# Designing a minibinder for a DUF218 domain-containing protein

The starting design is a helical minibinder of 64 residues, set against a DUF218 domain-containing protein from Ceratobasidiaceae. Every structure and binding outcome here is a computational prediction, and none comes from an assay.

Target sequence: MDHLIMVPGHAIWKGGDPSEYEKDSEWVLDVAQAGRGNPKAFYAHIAKGAELALADKNSLLVFSGGQTRKPTHLTEAQSYLSLALASKLLPTTSSDTFLRATTEDFALDSYQNLIFSIARFKERTGRYPNRITVVGFGVKKQRFEKLHARAIRWPVKSFSYVGVDVVDQVDLEVAEDGEHKNGFIPYMHDLYGCHDFLAAKRRSRNSAARFHPYYTSAPELVGLLDWCPPSRHLLFSGPLPWSRRA

Starting binder sequence: MRREAYNLTAELIEILRDYIRYLLRTGKISDRQYRRYSRTLDKLEAGNYSNEEVDDMMDDLIKL

Backbone model:
Amino acid sequence: MDHLIMVPGHAIWKGGDPSEYEKDSEWVLDVAQAGRGNPKAFYAHIAKGAELALADKNSLLVFSGGQTRKPTHLTEAQSYLSLALASKLLPTTSSDTFLRATTEDFALDSYQNLIFSIARFKERTGRYPNRITVVGFGVKKQRFEKLHARAIRWPVKSFSYVGVDVVDQVDLEVAEDGEHKNGFIPYMHDLYGCHDFLAAKRRSRNSAARFHPYYTSAPELVGLLDWCPPSRHLLFSGPLPWSRRA
Amino acid sequence: MRREAYNLTAELIEILRDYIRYLLRTGKISDRQYRRYSRTLDKLEAGNYSNEEVDDMMDDLIKL
Repeated sequence: MDHLIMVPGHAIWKGGDPSEYEKDSEWVLDVAQAGRGNPKAFYAHIAKGAELALADKNSLLVFSGGQTRKPTHLTEAQSYLSLALASKLLPTTSSDTFLRATTEDFALDSYQNLIFSIARFKERTGRYPNRITVVGFGVKKQRFEKLHARAIRWPVKSFSYVGVDVVDQVDLEVAEDGEHKNGFIPYMHDLYGCHDFLAAKRRSRNSAARFHPYYTSAPELVGLLDWCPPSRHLLFSGPLPWSRRA
Repeated sequence: MRREAYNLTAELIEILRDYIRYLLRTGKISDRQYRRYSRTLDKLEAGNYSNEEVDDMMDDLIKL
């Protein structure tokens, strides 16, 4: 396997009737997500990720997102995989499994969705990916391509972001404003998400105090995982498995 | 310890210019704020800027 297909989670499916996936009541949502039709988008991301994984036998599908909601023990990632299986978006074999899908259960934000999914790919395959495809909201494309991939010095030609949306034009303008205010501008100012505004958001999402294993399982990434420069936007220049030059 | 320079590409600077144009068009910043931020971005692109000025702009944009 050489292709990471990553689907970042945005909420937690409760595990009810999969045919009711569109209903807000079937999800643990933040207040800002309620009444916006977001569950349709969550499902569309899951379905697109599954489609891409089935089309590429060298891919590993990784649903990524930690236990970010207080009223449940589930992670975003586990709930996304559960919905994919319950909705029959991933074929089961005689073993009742799909071996090219897994969960990354520790990420607390979009930067961690990327770096932790790379580490998870290494855990499952014994090697780092050559290509990354991220599936999510169209408004987040610039955040992933221009900031997150840049922060880890991922080669531009081997990073793709597939935007999948179900909103009308009015909702799109609101989503674009929210993306700039809450995502893109903060990550331009704090590239690794480890200071002030973004650090506080990351801490607020980890009330369960889940400790990730990637210092042990992906030791080549320790320098990057510990990187939090005082100047906020200084690129990590240490060695990386996908970079031959610093 | 010396502060490191801002490491923004020309592409990222242009994304910021588009965003402050949007903020002006939608009334979220004043014409005076727009001119100040545009001047800061010009200095950043030219390599002739202070970190404090760029930090102040970014902090303002986060607080909007």

The binder's first and third helices lie against a helical stretch of the target that includes H180, F184, I185, M188 and H189. Its N-terminal loop reaches target R150, S231, H233 and L235, and binder E11 forms a salt bridge with target K146. Each candidate is made from the reference, the best design so far, and compared with it.

1. The replacements are L8->H in the binder's loop and I62->V in its third helix. L8 rests on target M188, and I62 on target I185, P186, H189 and F197. Would you keep this candidate or drop it? It makes little difference, as predicted binding hardly shifts, and the reference stays. H8 lies against target R150, and the shorter V62 no longer reaches P186. Binder Y22 gains a hydrogen bond to target D177 while binder N7 loses one to R150, so gains and losses may cancel.

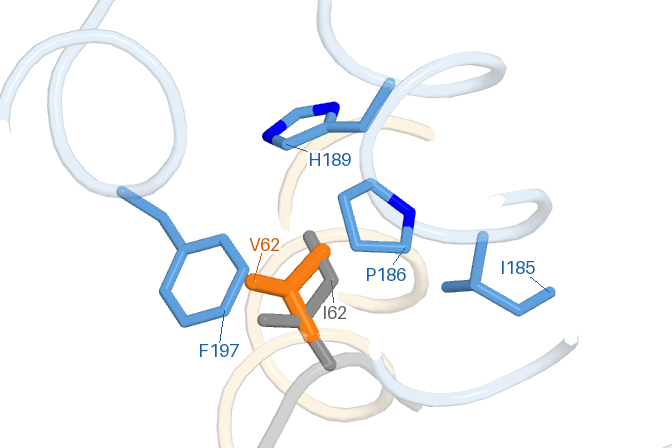
I62->V beside target I185, P186, H189 and F197, with the old side chain gray, the new one orange and the target's residues blue. Dashes in these pictures mark polar contacts in a single prediction; a bond that most other predictions lack is treated as absent in the text.

2. Binder L61, in the third helix, sits against target I185. Does L61->I improve recognition of the target? Yes, predicted recognition improves, and this candidate becomes the reference. I61 only grazes I185, so the contacts do not explain the gain. Isoleucine branches closer to the backbone and may fit the binder's own packing better.

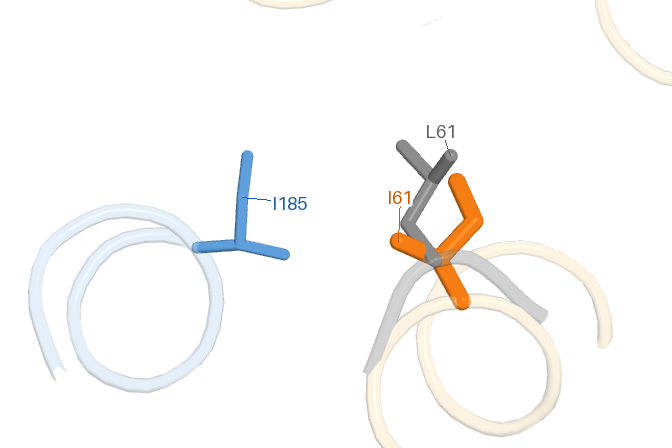
L61->I beside target I185.

3. The ring of Y6, in the binder's loop, lies on target H233. How does Y6->D alter the way the binder recognises the target? Modelled recognition worsens. D6 makes a backbone hydrogen bond to target R150 but leaves H233. The cost may come from losing the ring or from introducing a charge that prefers to stay in water.

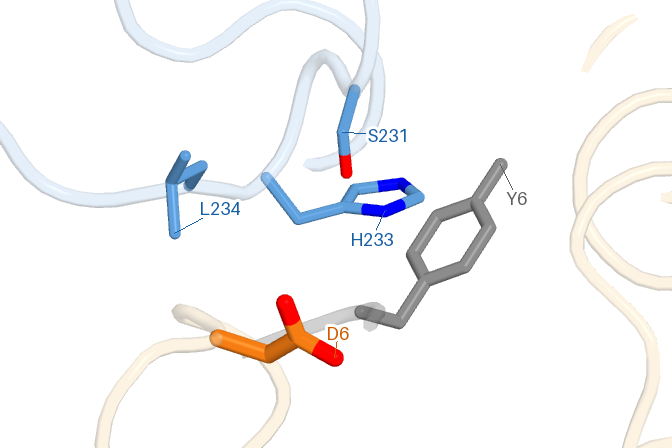
Y6->D near target S231, H233 and L234, with the old binder laid onto the new pose.

4. Binder I15, in the first helix, leans on target F184. Would you keep the I15->T candidate or drop it? Drop it, because predicted binding suffers. T15 still touches F184, but threonine is smaller and carries a hydroxyl, so it probably makes a poorer partner for a nonpolar ring.

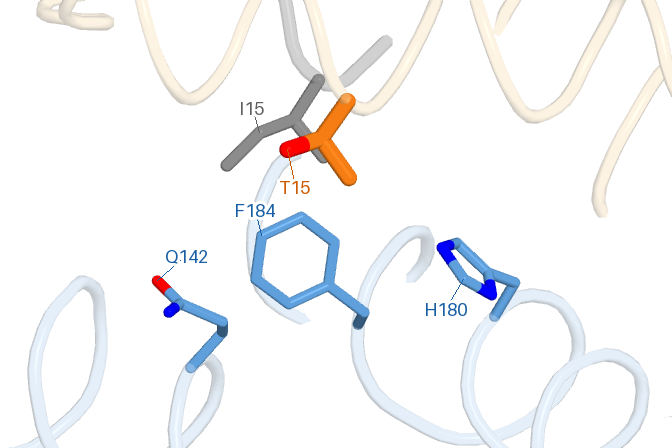
I15->T near target Q142, H180 and F184.

5. One turn further along, binder Y19 nestles against target H180 and I185. Does Y19->A give better recognition? No, predicted recognition is far worse, and the binder can no longer be placed with confidence. Alanine's methyl group cannot cover the same surface, which suggests that the large ring anchors this helix.

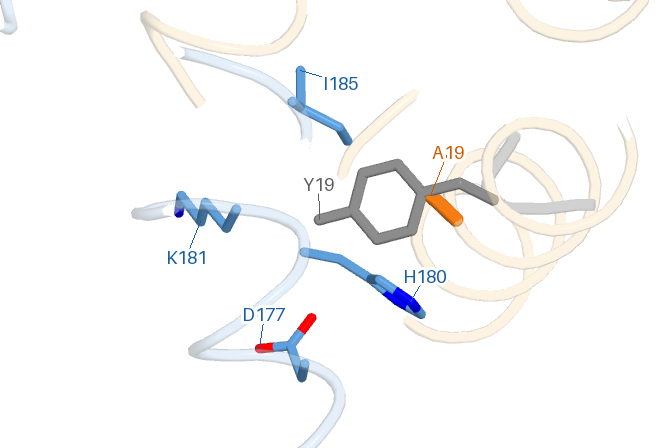
Y19->A near target D177, H180, K181 and I185.

6. In the binder's third helix, M58 touches target M188 and H189, and D59 hydrogen bonds to H189. How do M58->Y and D59->N together alter recognition? It worsens in the prediction. Y58 extends to target I185, but N59 holds no steady contact, and binder L8 slips off M188. The bulky ring may disturb its neighbours, or the neutral amide may suit H189 less than a carboxylate does. The pair cannot separate these causes.

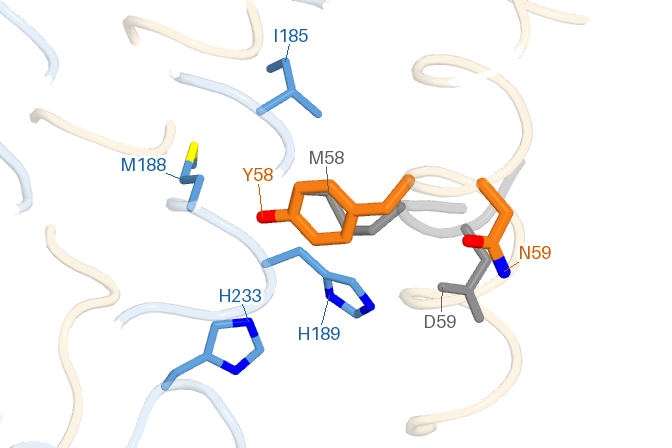
M58->Y and D59->N near target I185, M188, H189 and H233.

7. This candidate carries E4->T and N7->T in the binder's loop. E4 hydrogen bonds to the backbone of target S231 and touches L234, while N7 bonds to target R150 through both backbone and side chain. Would you keep it or drop it? Either choice gives about the same computed binding, so the reference stands. T4 has no lasting contact, but T7 keeps the backbone bond and settles against target H233 and L235, which may compensate.

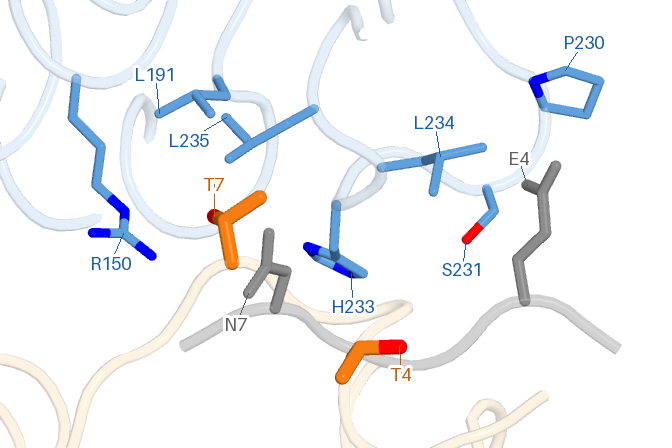
N7->T and E4->T near target R150, S231, H233, L234 and L235.

8. Binder Y22, in the first helix, lies against target E173 and D177, while binder K63, at the end of the third, has no steady partner. Do Y22->K and K63->Y improve recognition? Yes, it is predicted to improve, and both pass into the reference. K22 forms a salt bridge with D177, putting a positive charge by an acidic patch. Y63 rests on target F197 and hydrogen bonds to its backbone. Either replacement, or both, could account for the gain.

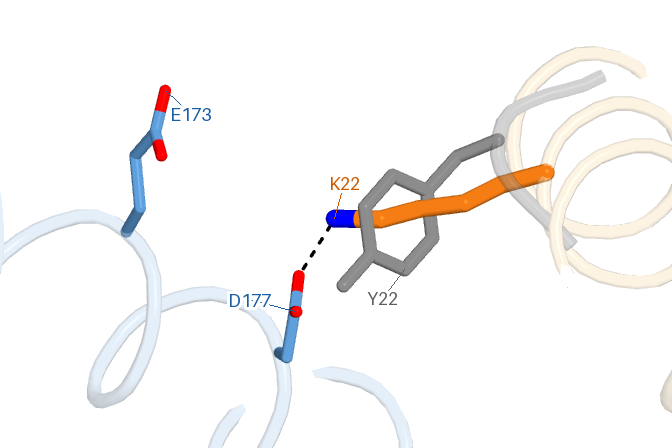
Y22->K beside target E173 and D177.

9. In this reference, binder E4 only brushes target H233 and L234. Binder Y6 lies on H233 and hydrogen bonds to both it and target H189. How do E4->I and Y6->S change recognition? Predicted recognition is about the same, and neither is carried forward. I4 finds no steady partner, and S6 just skims target R150 and H233. The contacts do not explain this tolerance, though it hints that aspartate's earlier cost involved more than the missing ring.

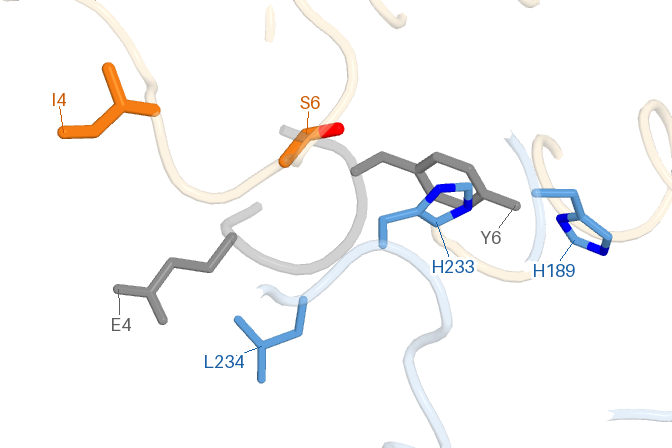
Y6->S and E4->I near target H189, H233 and L234.

10. Binder L8 rests on target M188, and binder M58 on target H189. Would you keep or drop a candidate with L8->V and M58->L? Drop it, since binding is expected to weaken. Both new residues keep those partners, but the backbone hydrogen bonds from binder A5 to target H233 and from binder N7 to target R150 disappear. A change of shape at either position may unsettle the loop, even though the chemistry stays nonpolar.

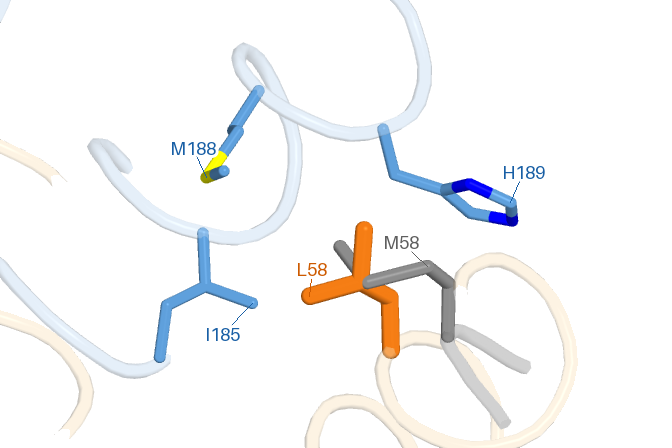
M58->L near target I185, M188 and H189.

11. Binder L12, in the first helix, contacts target K146, L147 and F184, and binder N51, in the third, grazes target S231. Do L12->D and N51->E improve recognition? No, modelled recognition is essentially unaffected, and the reference remains. D12 touches target M188 instead, E51 hydrogen bonds to S231, and binder I15 and L16 pick up contacts with target H180 and I185, respectively. These additions may offset the lost leucine packing.

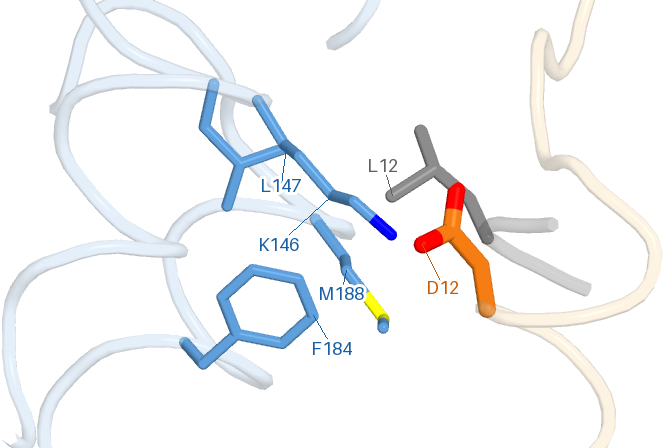
L12->D near target K146, L147, F184 and M188.

12. Binder L16, in the first helix, sits on target M188, and binder Y63 holds target F197 by its ring and a hydrogen bond. How do L16->Y and Y63->F alter recognition? It becomes much worse in the prediction. Y16 reaches target I185 as well as M188, but binder I61 loses I185. F63, lacking a hydroxyl, loses the bond and hardly meets F197. Crowding at position 16, the missing hydroxyl or both may be responsible.

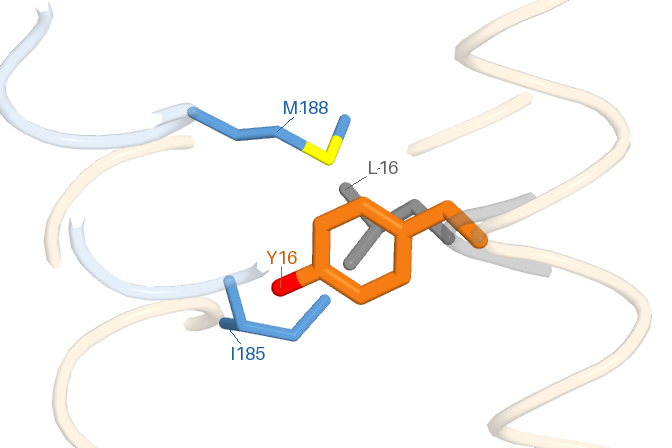
L16->Y beside target I185 and M188.

13. The replacements are E4->N and L8->Y in the binder's loop, where E4 brushes target H233 and L234 and L8 rests on target M188. Would you keep this candidate or drop it? Keep it, because predicted binding improves greatly, making it the reference. Y8 lies on M188 and hydrogen bonds to its backbone. N4 pairs backbone to backbone with target L235 and touches S237. Binder Y6 trades its earlier hydrogen bonds for one to the M188 backbone and gains contact with target R150 and L191. Together the replacements seem to seat the whole loop better.

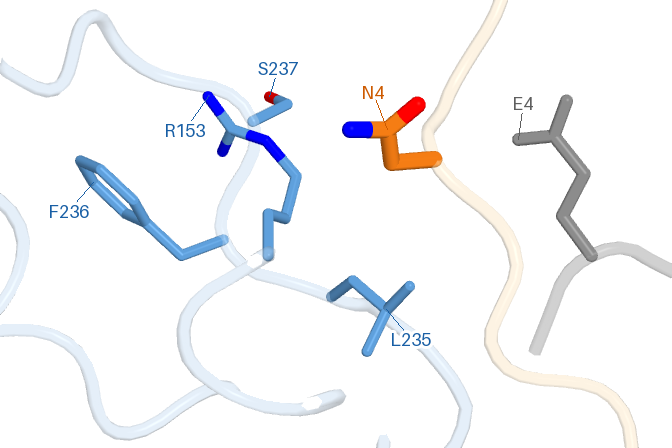
E4->N near target R153, L235, F236 and S237, with the old binder laid onto the new pose.

14. Binder Y8 now packs and hydrogen bonds at target M188, while binder M58 lies on target H189. Do Y8->G and M58->Q improve recognition? No, computed recognition falls sharply, and no reliable binding position emerges. Glycine removes the side chain and loosens the loop, while glutamine makes a nonpolar contact polar. Either could contribute.

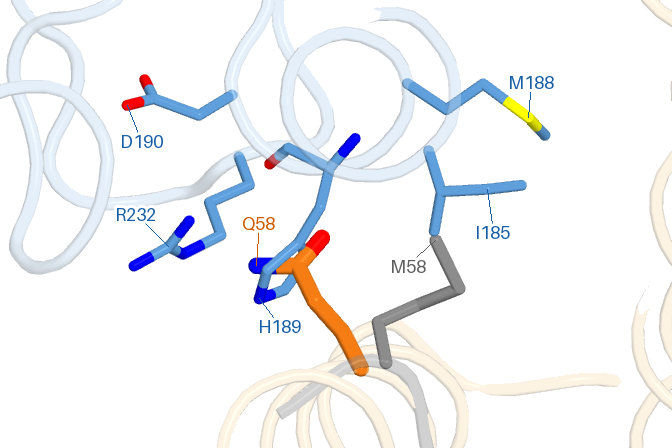
M58->Q near target I185, M188, H189, D190 and R232, with the candidate laid onto the earlier design's pose.

15. This candidate changes only binder Y8, with its ring and hydrogen bond at target M188. How does Y8->I alter recognition? Predicted recognition is far poorer. I8 still touches M188 but cannot make that bond, and binder N4 loses target L235 and S237. A new salt bridge from binder D59 to target R232 does not make up the loss. Tyrosine itself therefore appears to hold this arrangement of the loop.

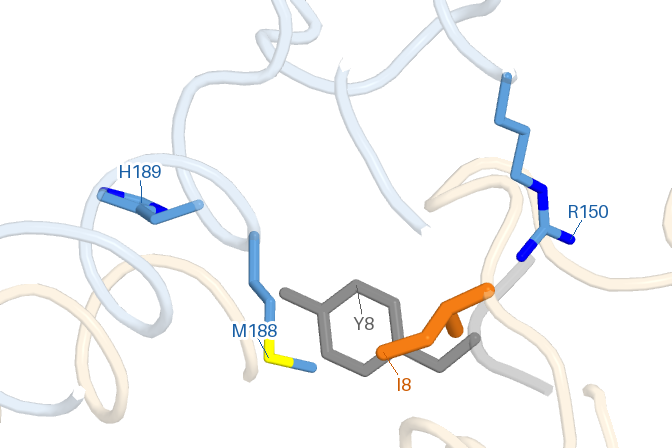
Y8->I near target R150, M188 and H189.

16. Binder D55, in the third helix, touches target H189 and hydrogen bonds to target H233. Would you keep or drop D55->E? Drop it, as modelled binding declines. E55 stays on H189 but loses the bond to H233. The charge is unchanged, so the extra methylene probably puts the carboxylate out of position.

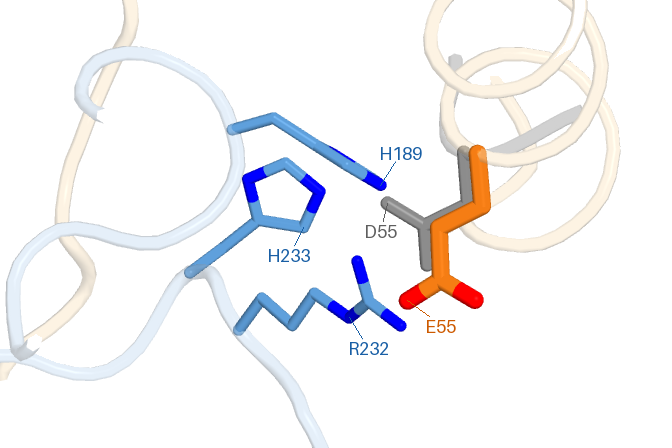
D55->E near target H189, R232 and H233.

17. Binder D55 hydrogen bonds to target H233, and binder D59 to target H189. Do D55->N and D59->A give better recognition? No, it is predicted to be much worse. N55 still touches H189, but both bonds vanish, and binder N4 loses target L235 and S237. The carboxylates may secure the third helix and indirectly support the loop, although their separate shares are unknown.

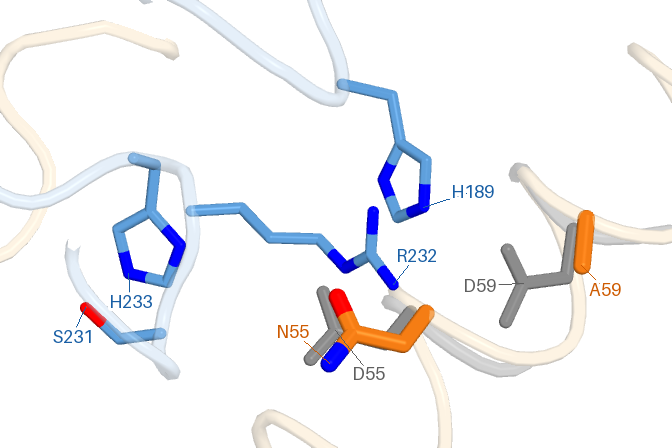
D55->N and D59->A near target H189, S231, R232 and H233.

The best design is candidate 13, which carries E4->N, L8->Y, Y22->K, L61->I and K63->Y. Its interface is modelled with confidence, and it is predicted to bind far better than the starting design.

Final binder sequence: MRRNAYNYTAELIEILRDYIRKLLRTGKISDRQYRRYSRTLDKLEAGNYSNEEVDDMMDDIIYL

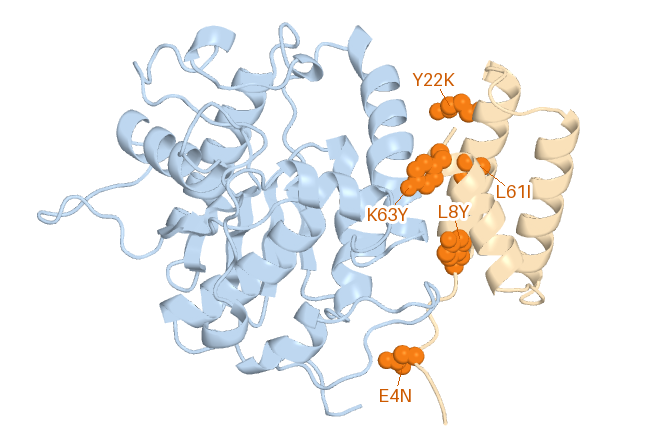
The final complex, with the target pale blue, the binder pale orange and the side chains that differ from the start as orange spheres.

The predictions favor a binder that covers target F184, I185 and M188 with nonpolar side chains and adds well-placed hydrogen bonds around them. Single replacements give the clearest support for tyrosine at binder position 8 against M188, a large ring at 19 against H180 and I185, isoleucine at 15 against F184, isoleucine at 61, and the short aspartate at 55 for H233. Paired replacements give less certain support for asparagine at 4 by target L235, lysine at 22 by D177, tyrosine at 63 by F197, leucine at 16 on M188, and methionine at 58 with aspartate at 59 by H189.

The predictions argue against shrinking binder position 19, making 15 polar, putting aspartate at 6, lengthening 55, removing both carboxylates from 55 and 59, or giving up the tyrosine at 8 for a purely nonpolar residue. Candidates with added bulk at 16 or 58 also fare worse, though each carries a second replacement.